Stepwise editing of a nanobody against a nitroreductase domain-containing protein

The starting design was a nanobody (VHH) that lay with all three binding loops and part of its framework against a nitroreductase domain-containing protein from Bacteroidota. Every structure here was modeled, and every outcome is a prediction drawn from those models, not a measurement. Residues are numbered sequentially along each chain.

Target: MKNPKPKNSNDEFHPFKYPFSTKTKLNRDFKAREGDFLDVLLTRRSSQKLGYIALEGIAELLYFTNKIHSISIDDSRFLISKRTVPSAGGRHPVDILVSMPSESARFLQYYNPIDHSLSELSISKDKQKSFFMEVNENLPIADCCLIWFSIQTKKTQSKYENAESLYWRDAGALIYCIQIVSTYLGFKSCPLGGLAIETFNSLFKTNNLISGGGILIGT

Starting design: EVQLVESGGGLVQPGGSLRLSCAASGRTFDTDIMGWFRQAPGQEREFVALISSTGDIIDYSDSAKGRFTISRDNAKNTVYLQMNSLKPEDTGVYFCAALDFDANYAAYWGQGTQVTVSS

The two are predicted to dock like this:
């Protein structure tokens, strides 16, 4: 793995477009809670005992972990942003997919931090089932929220040569931010070690995405 | 699919004001970041201003800050650019754009409206 290096001129960027369907707007009316930052930092733990979590709790978690403070645009028309979690060059290649606990078949939703919404994905139910089965073999997900990372590597590669370490470091920062904010909100979490590469790759039929792994959130 | 139509351009004296409008149609207007860009003859198209779908994120180019104000009315599917204290260097064709945030790219463009600032 070579050192990342900014390109002299950014590549023209052509993103992957997710096949969206039903959109759900999430509550945005959250206040900062009182808390001792050092207590949260020093008590953060991974837990495999995860109970039910409602959508409202996930909405609060996503709101704080993905808050966009500013947007700008570069000379290649790429939208750069400053968010709760830093990203190399402001590129933010790590997309967030969310699956809530369900009495019926689970499904994936794309999280949009701009309007604080979840959009259901129009992708194969059978392939989603296979993906969830692979994840569930690592740790039961029945009552948990699953957050999965979908990395658009070209967002970082458009600016940087040898970009691989940058987008993995971005994924790591996001995982940690989610876990620390989960602790602050009184939730439990467990990062997952597996990438579910084959089943994840079957979801979208593209070479533009790689699986970034995931994290379970529960009570 | 989004269609964008700009209006409100014209000839104005230095120090004057204009208000540009961009009427949008399509399924994604209330979810898109909307932006204004401009292009002087022989120049590249340059960023002027953007506004998020909720209106809570707004950014301007250095040349627009303090003089221009972007706003949107989602009920009317319309984005505005209020341009005050206009200078001759503001002359150009002003384009409205719908910016696809999850794609990090300007997906749709209007045809543009001419703004000319001269005495």
């Amino acid at each position: 793995m070579k050192n990342p290096k900014p390109k002299n001129s950014n590549d023209e960027f052509h993103p992957f477009k997710y096949p969206f369907s039903t959109k759900t707007k999430l509550n945005r009316d959250f206040k900062a809670r009182e808390g001792d930052f050092l207590d949260v930092l020093l008590t953060r733990r991974s837990s495999q005992k995860l109970g039910y979590i409602a959508l409202e709790g996930i909405a609060e978690l996503l709101y704080f972990t993905n808050k966009i403070h500013s947007i700008s645009i570069d000379d290649s028309r790429f939208l750069i942003s400053k968010r709760t979690v830093p990203s190399a060059g402001g590129r933010h290649p790590v997309d967030i997919l969310v699956s809530m606990p369900s009495e019926s078949a689970r499904f994936l939703q794309y999280y949009n931090p701009i309007d604080h919404s979840l959009s259901e994905l129009s992708i194969s139910k059978d392939k989603q089932k296979s993906f969830f089965m692979e994840v569930n073999e690592n740790l039961p997900i029945a009552d948990c929220c699953l957050i999965w990372f979908s990395i658009q590597t070209k967002k970082t590669q458009s600016k940087y040569e040898n970009a691989e370490s940058l987008y993995w470091r971005d994924a790591g920062a996001l995982i940690y931010c989610i876990q620390i904010v989960s602790t602050y909100l009184g939730f439990k979490s467990c990062p997952l070690g597996g990438l579910a590469i084959e089943t994840f790759n079957s979801l979208f039929k593209t070479n533009n995405l790689i699986s970034g792994g995931g994290i379970l959130i529960g009570t | 699919e989004v269609q964008l139509v700009e209006s409100g351009g014209g000839l104005v004296q230095p120090g004057g004001s204009l208000r540009l409008s961009c009427a949008a149609s399509g399924r994604t207007f209330d979810t898109d970041i909307m932006g204004w860009f401009r292009q002087a003859p022989g120049q590249e198209r340059e960023f002027v201003a953007l506004i998020s779908s909720t209106g809570d994120i707004i950014d301007y180019s250095d040349s627009a800050k303090g003089r221009f104000t972007i706003s949107r009315d989602n009920a009317k599917n319309t984005v505005y650019l209020q341009m005050n204290s206009l200078k001759p260097e503001d002359t150009g064709v002003y384009f409205c754009a719908a910016l696809d945030f999850d794609a990090n790219y300007a997906a749709y463009w209007g045809q543009g409206t001419q703004v000319t600032v001269s005495s």

The binder's F37, F47, L50 and I57 covered a hydrophobic stretch of the target containing I68, I71 and I73, while its D56 formed salt bridges with target R28 and K67. In CDR3, binder L99 rested on target L79, D100 paired with target K17, and F101 lay against target I68, R83, P113 and I114. Binder N104 hydrogen-bonded to target K155 and the backbone of L79.

Step 1, D102V/N104W/A106E, scored about level with the start, which remained the running best. Binder V102 kept the contact with target Y110 but not F20. The new tryptophan lay against target P15 and F78 without the asparagine's hydrogen bonds, and binder E106 found no lasting partner. Added nonpolar surface may have offset the lost polar contacts.

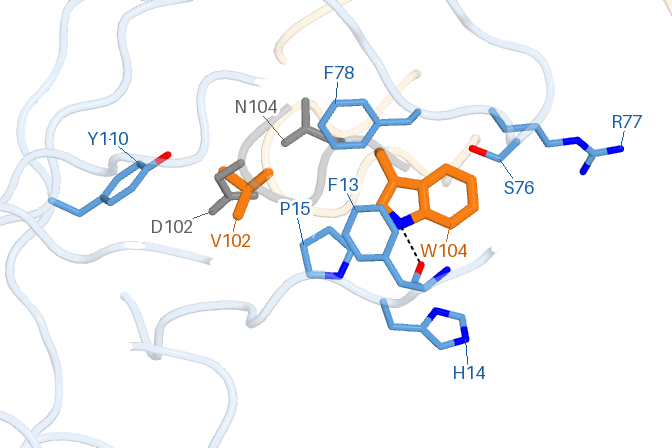
Binder edits N104W/D102V near target P15, F78 and Y110, with old side chains gray, new ones orange and target residues blue. These views use one predicted model apiece and draw its polar contacts as dashes; the text follows the consensus of the predictions, so the two can differ.

Step 2, I33M/F101I/N104V, scored above the start and became the running best. The binder shifted, with its M33 still on target I114. Binder I101 gave up the phenylalanine's contacts with target I68, R83 and P113, sitting against I114 and D115 with a backbone hydrogen bond to N112. Binder V104 touched target F78 and paired backbone to backbone with L79, and binder D102 gained a salt bridge to target K23. The branched side chains may have let the loop settle better, though no edit was tested alone.

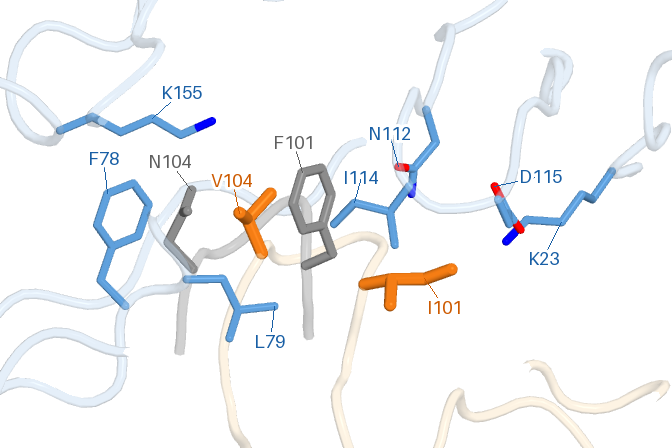
Binder edits F101I/N104V with target F78, L79, N112, I114 and D115.

In step 3, I57W/I101Q/Y105T/A106Y scored below the running best and was dropped. The binder moved again. Its W57 touched target R28 and I114, and its T105 and Y106 made new contacts around target P15 and F78. Binder Q101, however, kept only the backbone bond to target N112, losing the isoleucine's packing against I114 and D115. That loss may have outweighed the gains.

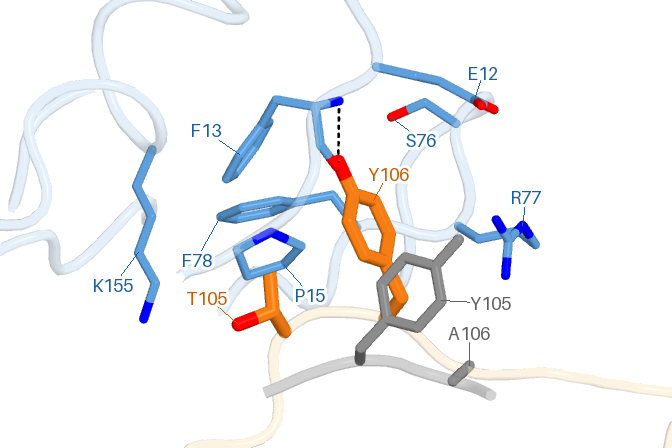
Binder edits Y105T/A106Y beside target F13, P15, R77 and F78.

Step 4 introduced L99E/Y105E and scored far below the running best. Binder L99 had touched target L79, and Y105 had touched target H14 and R77. The edited binder could not be placed reliably, so its contacts are unknown, but burying a carboxylate against a leucine would be expected to be costly.

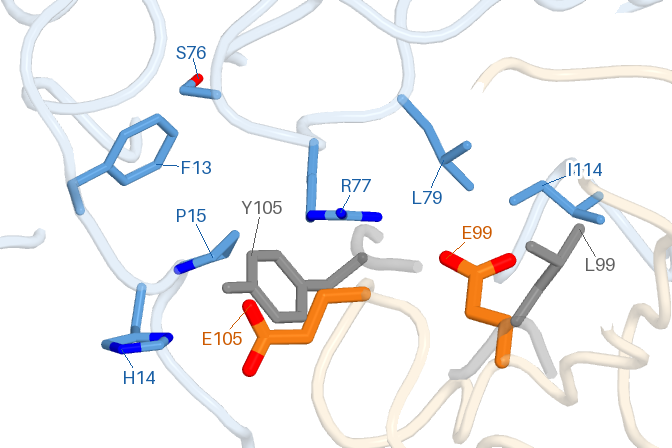
Binder edits Y105E/L99E with target H14, R77 and L79.

Step 5, I57N/I101H/Y105Q, also scored far below the running best and gave no dependable binding position. The replaced residues had packed around target R28, I114 and H14, respectively. Making all three more polar plausibly removed too much nonpolar surface. The step 2 design stayed in place.

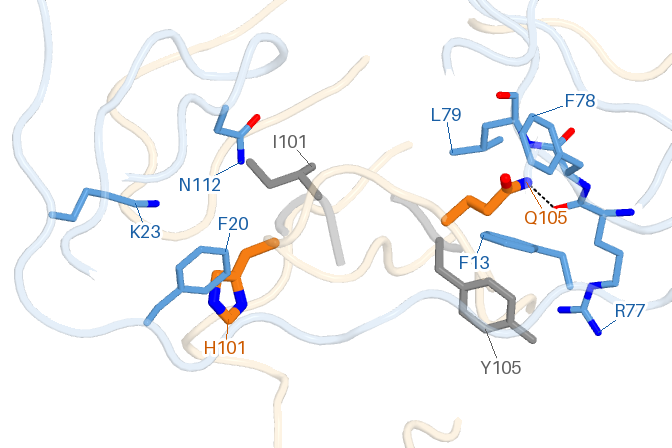
Binder edits Y105Q/I101H with target F20, R77, F78 and N112.

With A103S/V104N/Y105W, step 6 scored above the running best and replaced it. Binder S103 touched target K17 as alanine had, and N104 kept the contact with target F78 and the backbone bond to L79. The clearest change was at binder W105, which added target P15 and F78 to the tyrosine's contacts with H14 and R77. A broad indole stacks well against proline and aromatic rings, which may explain the gain.

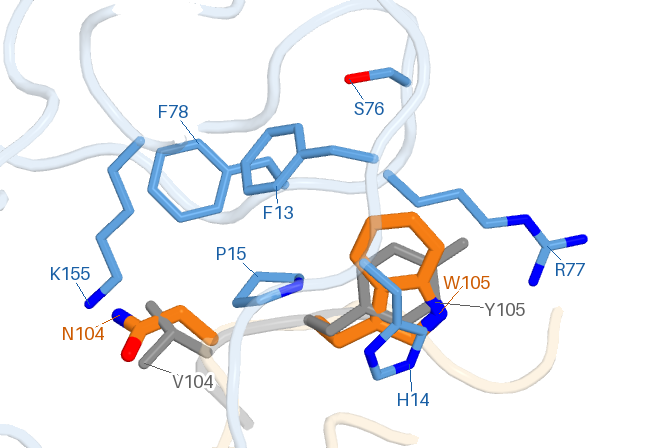
Binder edits Y105W/V104N among target H14, P15, R77 and F78.

Step 7, I57L/L99F/S103A, scored above that design and was carried forward. As the binder repositioned, its residue 57 moved from target R28 and D115 to I68 and I71, more natural partners for an aliphatic side chain. Binder F99 lay against target I73 and L79, where leucine had only grazed L79, and A103 stayed on target K17. Better hydrophobic coverage apparently made up for lost backbone bonds to target L79 and R77.

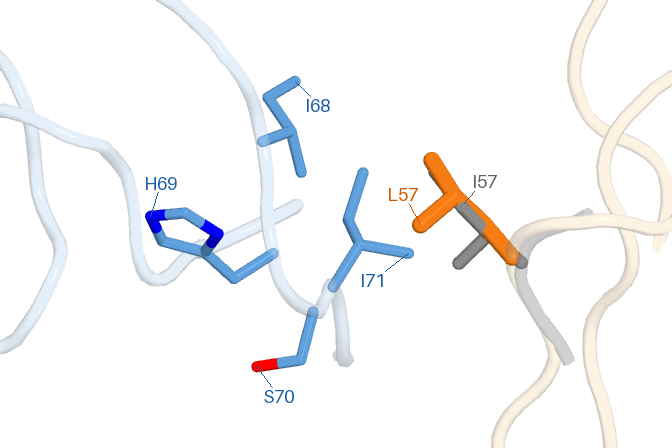
Binder edit I57L near target I68 and I71, with the old binder laid onto the new pose.

Step 8 made D102P/A107D, scored above the running best and took its place. Binder residue 102 gave up its salt bridge to target K23 and hydrogen bond to N112. As proline, it nestled against target P15, K17 and Y18, with a backbone hydrogen bond to K17. Binder D107, previously an alanine scarcely in contact, took over the salt bridge to target K17 from binder D100, while binder D32 picked up target N112. Proline may also have stiffened the loop in a suitable shape.

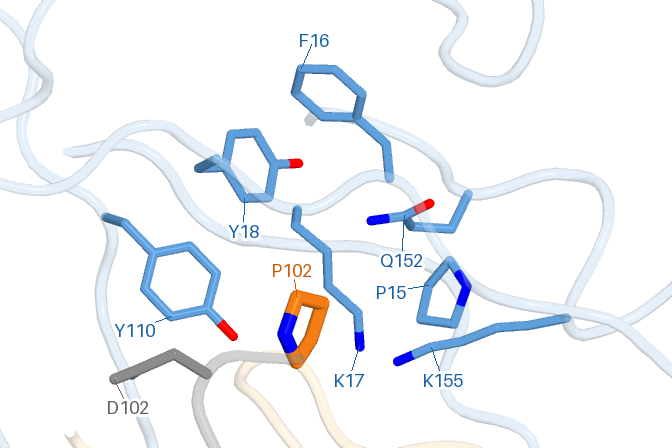
Binder edit D102P with target P15, K17, Y18 and Y110.

In step 9, L50R/I58P/D59S scored far below the running best. Binder L50 and D59 had covered target I71, S72 and I73 between them, and the variant had no trustworthy placement. Arginine would bring charge to this nonpolar patch, and proline could distort the binder's strand, so either might have been responsible.

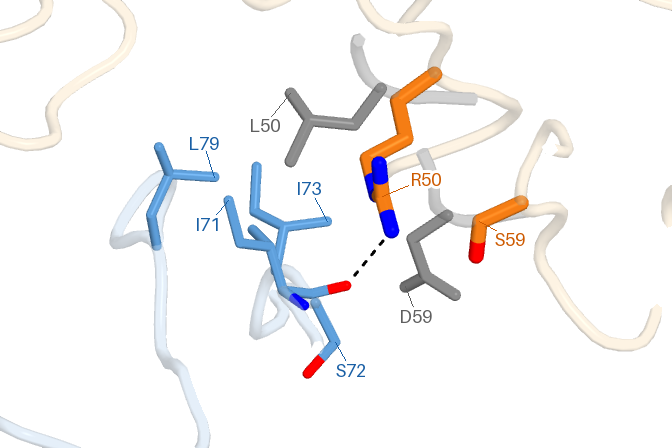
Binder edits L50R/D59S with target I71, S72, I73 and L79.

Step 10, D32S/L57W/I58V/D107A, scored far below the running best as well. Replacing the aspartates removed the hydrogen bond to target N112 and the salt bridge to K17, although binder D100 resumed the latter. Binder V58 made no stable contact. In a shifted pose, binder W57 lay by target R28 and I114, as in step 3, instead of I68 and I71, and other contacts with target I71 and I73 disappeared. Tryptophan may have been too bulky for the leucine's site.

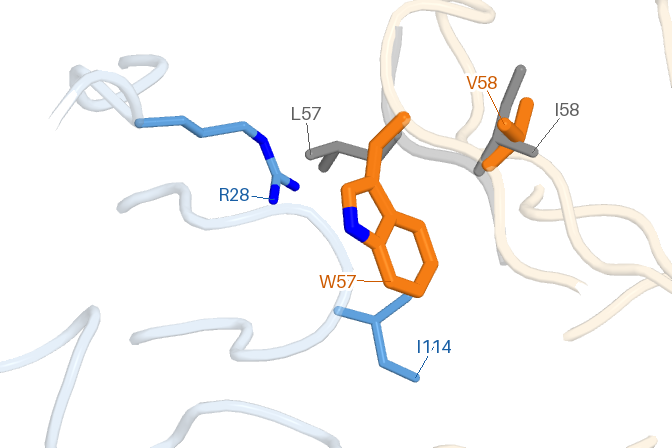
Binder edits L57W/I58V near target R28 and I114, with the old binder laid onto the new pose.

Step 11 combined D59F/A103V/N104I/D107E and scored far below the running best. The binder shifted, and all three hydrophobic replacements found partners, including target I68, P15 and I114. Binder E107, however, did not keep the salt bridge to target K17 despite its unchanged charge, and binder D32 lost target N112 and I114. Extra nonpolar contact seemingly did not compensate for the disturbed arrangement.

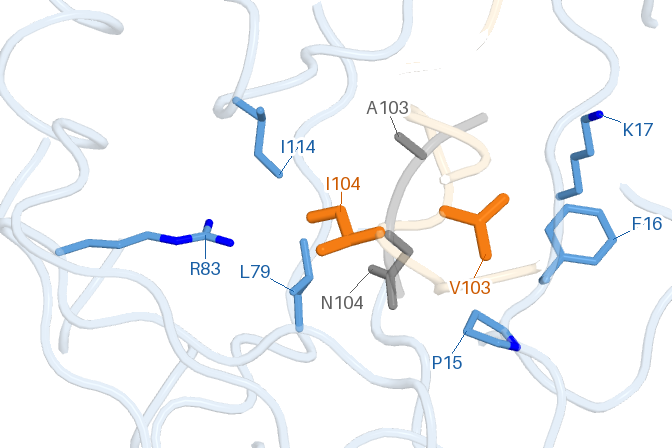
Binder edits N104I/A103V near target P15, K17, L79 and I114, with the old binder laid onto the new pose.

Step 12, D30E/D32N/F99L, scored far below the running best, which was still the step 8 design. Though chemically conservative, each edit removed a contact. Binder E30 lost the salt bridge to target K23, N32 no longer held target N112 or I114, and L99 touched target L79 instead of I73. Leucine had served at this position earlier, so the size of the drop may reflect the combined losses.

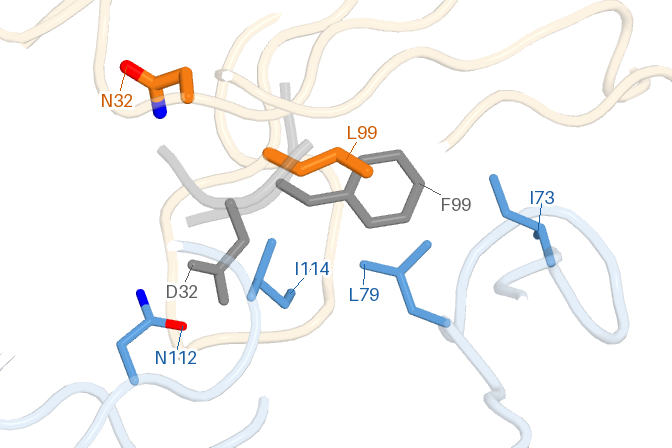
Binder edits F99L/D32N with target I73, L79, N112 and I114.

In step 13, D100R/N104G scored above the running best and was kept. Binder R100 made a backbone hydrogen bond to target K17, which the aspartate had only leaned on. Binder G104 shed the asparagine's packing against target F13, P15 and F78 but retained the backbone pairing with L79, which had re-formed since step 7. Binder L50 gained target S72 and L79, while binder D32 lost its contacts. Position 104 thus appeared to need its backbone more than a side chain.

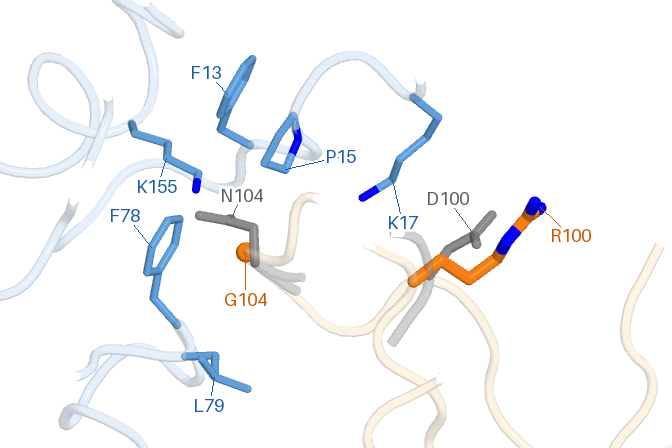
Binder edits N104G/D100R with target P15, K17, F78 and L79.

Step 14, L50S/S53N/I101W/D107S, scored far below the new running best, and no reliable complex emerged. Binder L50 had spanned target I71, S72, I73 and L79, and D107 had bonded to target H14 and K17, roles that serine is poorly suited to fill. Tryptophan may also have crowded the site of binder I101 by target F20 and N112. Binder S53 had been peripheral.

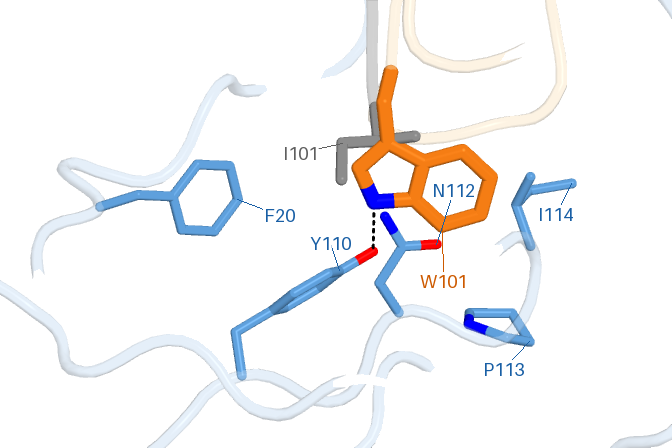
Binder edit I101W with target F20, Y110, N112 and I114.

Step 15, D30I/T31I/M33V/I58T, scored above the running best and succeeded it. Binder V33 lay on target I71 and L79, where methionine had touched L79 and I114. The other new side chains explain little directly: binder I30 only brushed target F20, I31 lost the threonine's contact with target K23, and T58 had no consistent partner. CDR1 may instead have settled differently, since binder R27, F29 and D32 gained hydrogen bonds to target F20, K23 and N112, respectively.

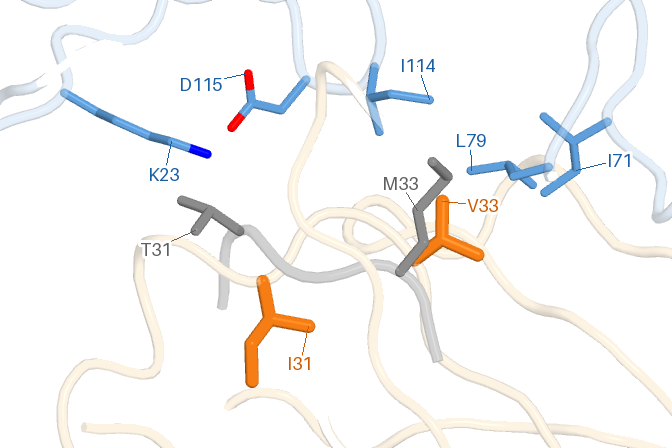
Binder edits M33V/T31I with target K23, I71, L79 and I114.

The step 15 design was the best overall and scored far above the start, with a confidently predicted interface. Its net edits were D30I/T31I/I33V/I57L/I58T/L99F/D100R/F101I/D102P/N104G/Y105W/A107D.

Final design: EVQLVESGGGLVQPGGSLRLSCAASGRTFIIDVMGWFRQAPGQEREFVALISSTGDLTDYSDSAKGRFTISRDNAKNTVYLQMNSLKPEDTGVYFCAAFRIPAGWADYWGQGTQVTVSS

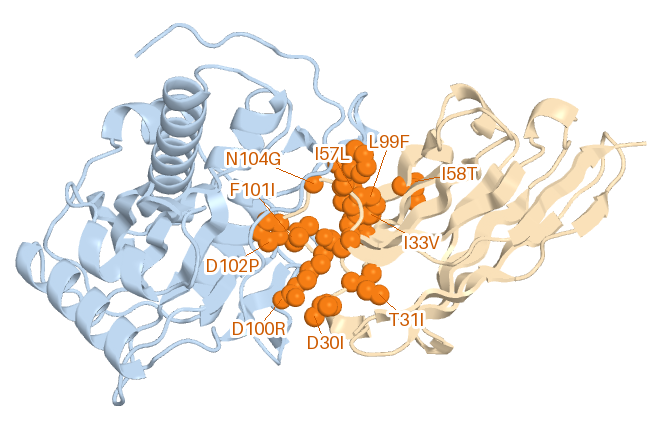
The whole final complex, with the target pale blue, the binder pale orange and side chains that differ from the start as orange spheres.

Because edits came in groups, preferences at single positions remain inferences. The predictions favored a hydrophobic cover over target I68, I71, I73 and L79, supplied by binder V33, L50, L57 and F99 with framework F37 and F47. In CDR3 they favored isoleucine at 101 beside target N112 and I114, proline at 102 against target P15 and Y18, and a large aromatic at 105 against target R77 and F78. At binder position 104, glycine sufficed for backbone pairing with target L79. Around this core, they favored acidic binder residues facing basic target ones: D107 with K17, D32 with K23, D56 with R28 and E44 with R77.

The predictions disfavored designs that put polar or charged side chains at binder positions 50, 57, 99, 101 or 105, placed tryptophan at 57 or 101, or replaced the aspartates at 32 and 107, even with close chemical relatives.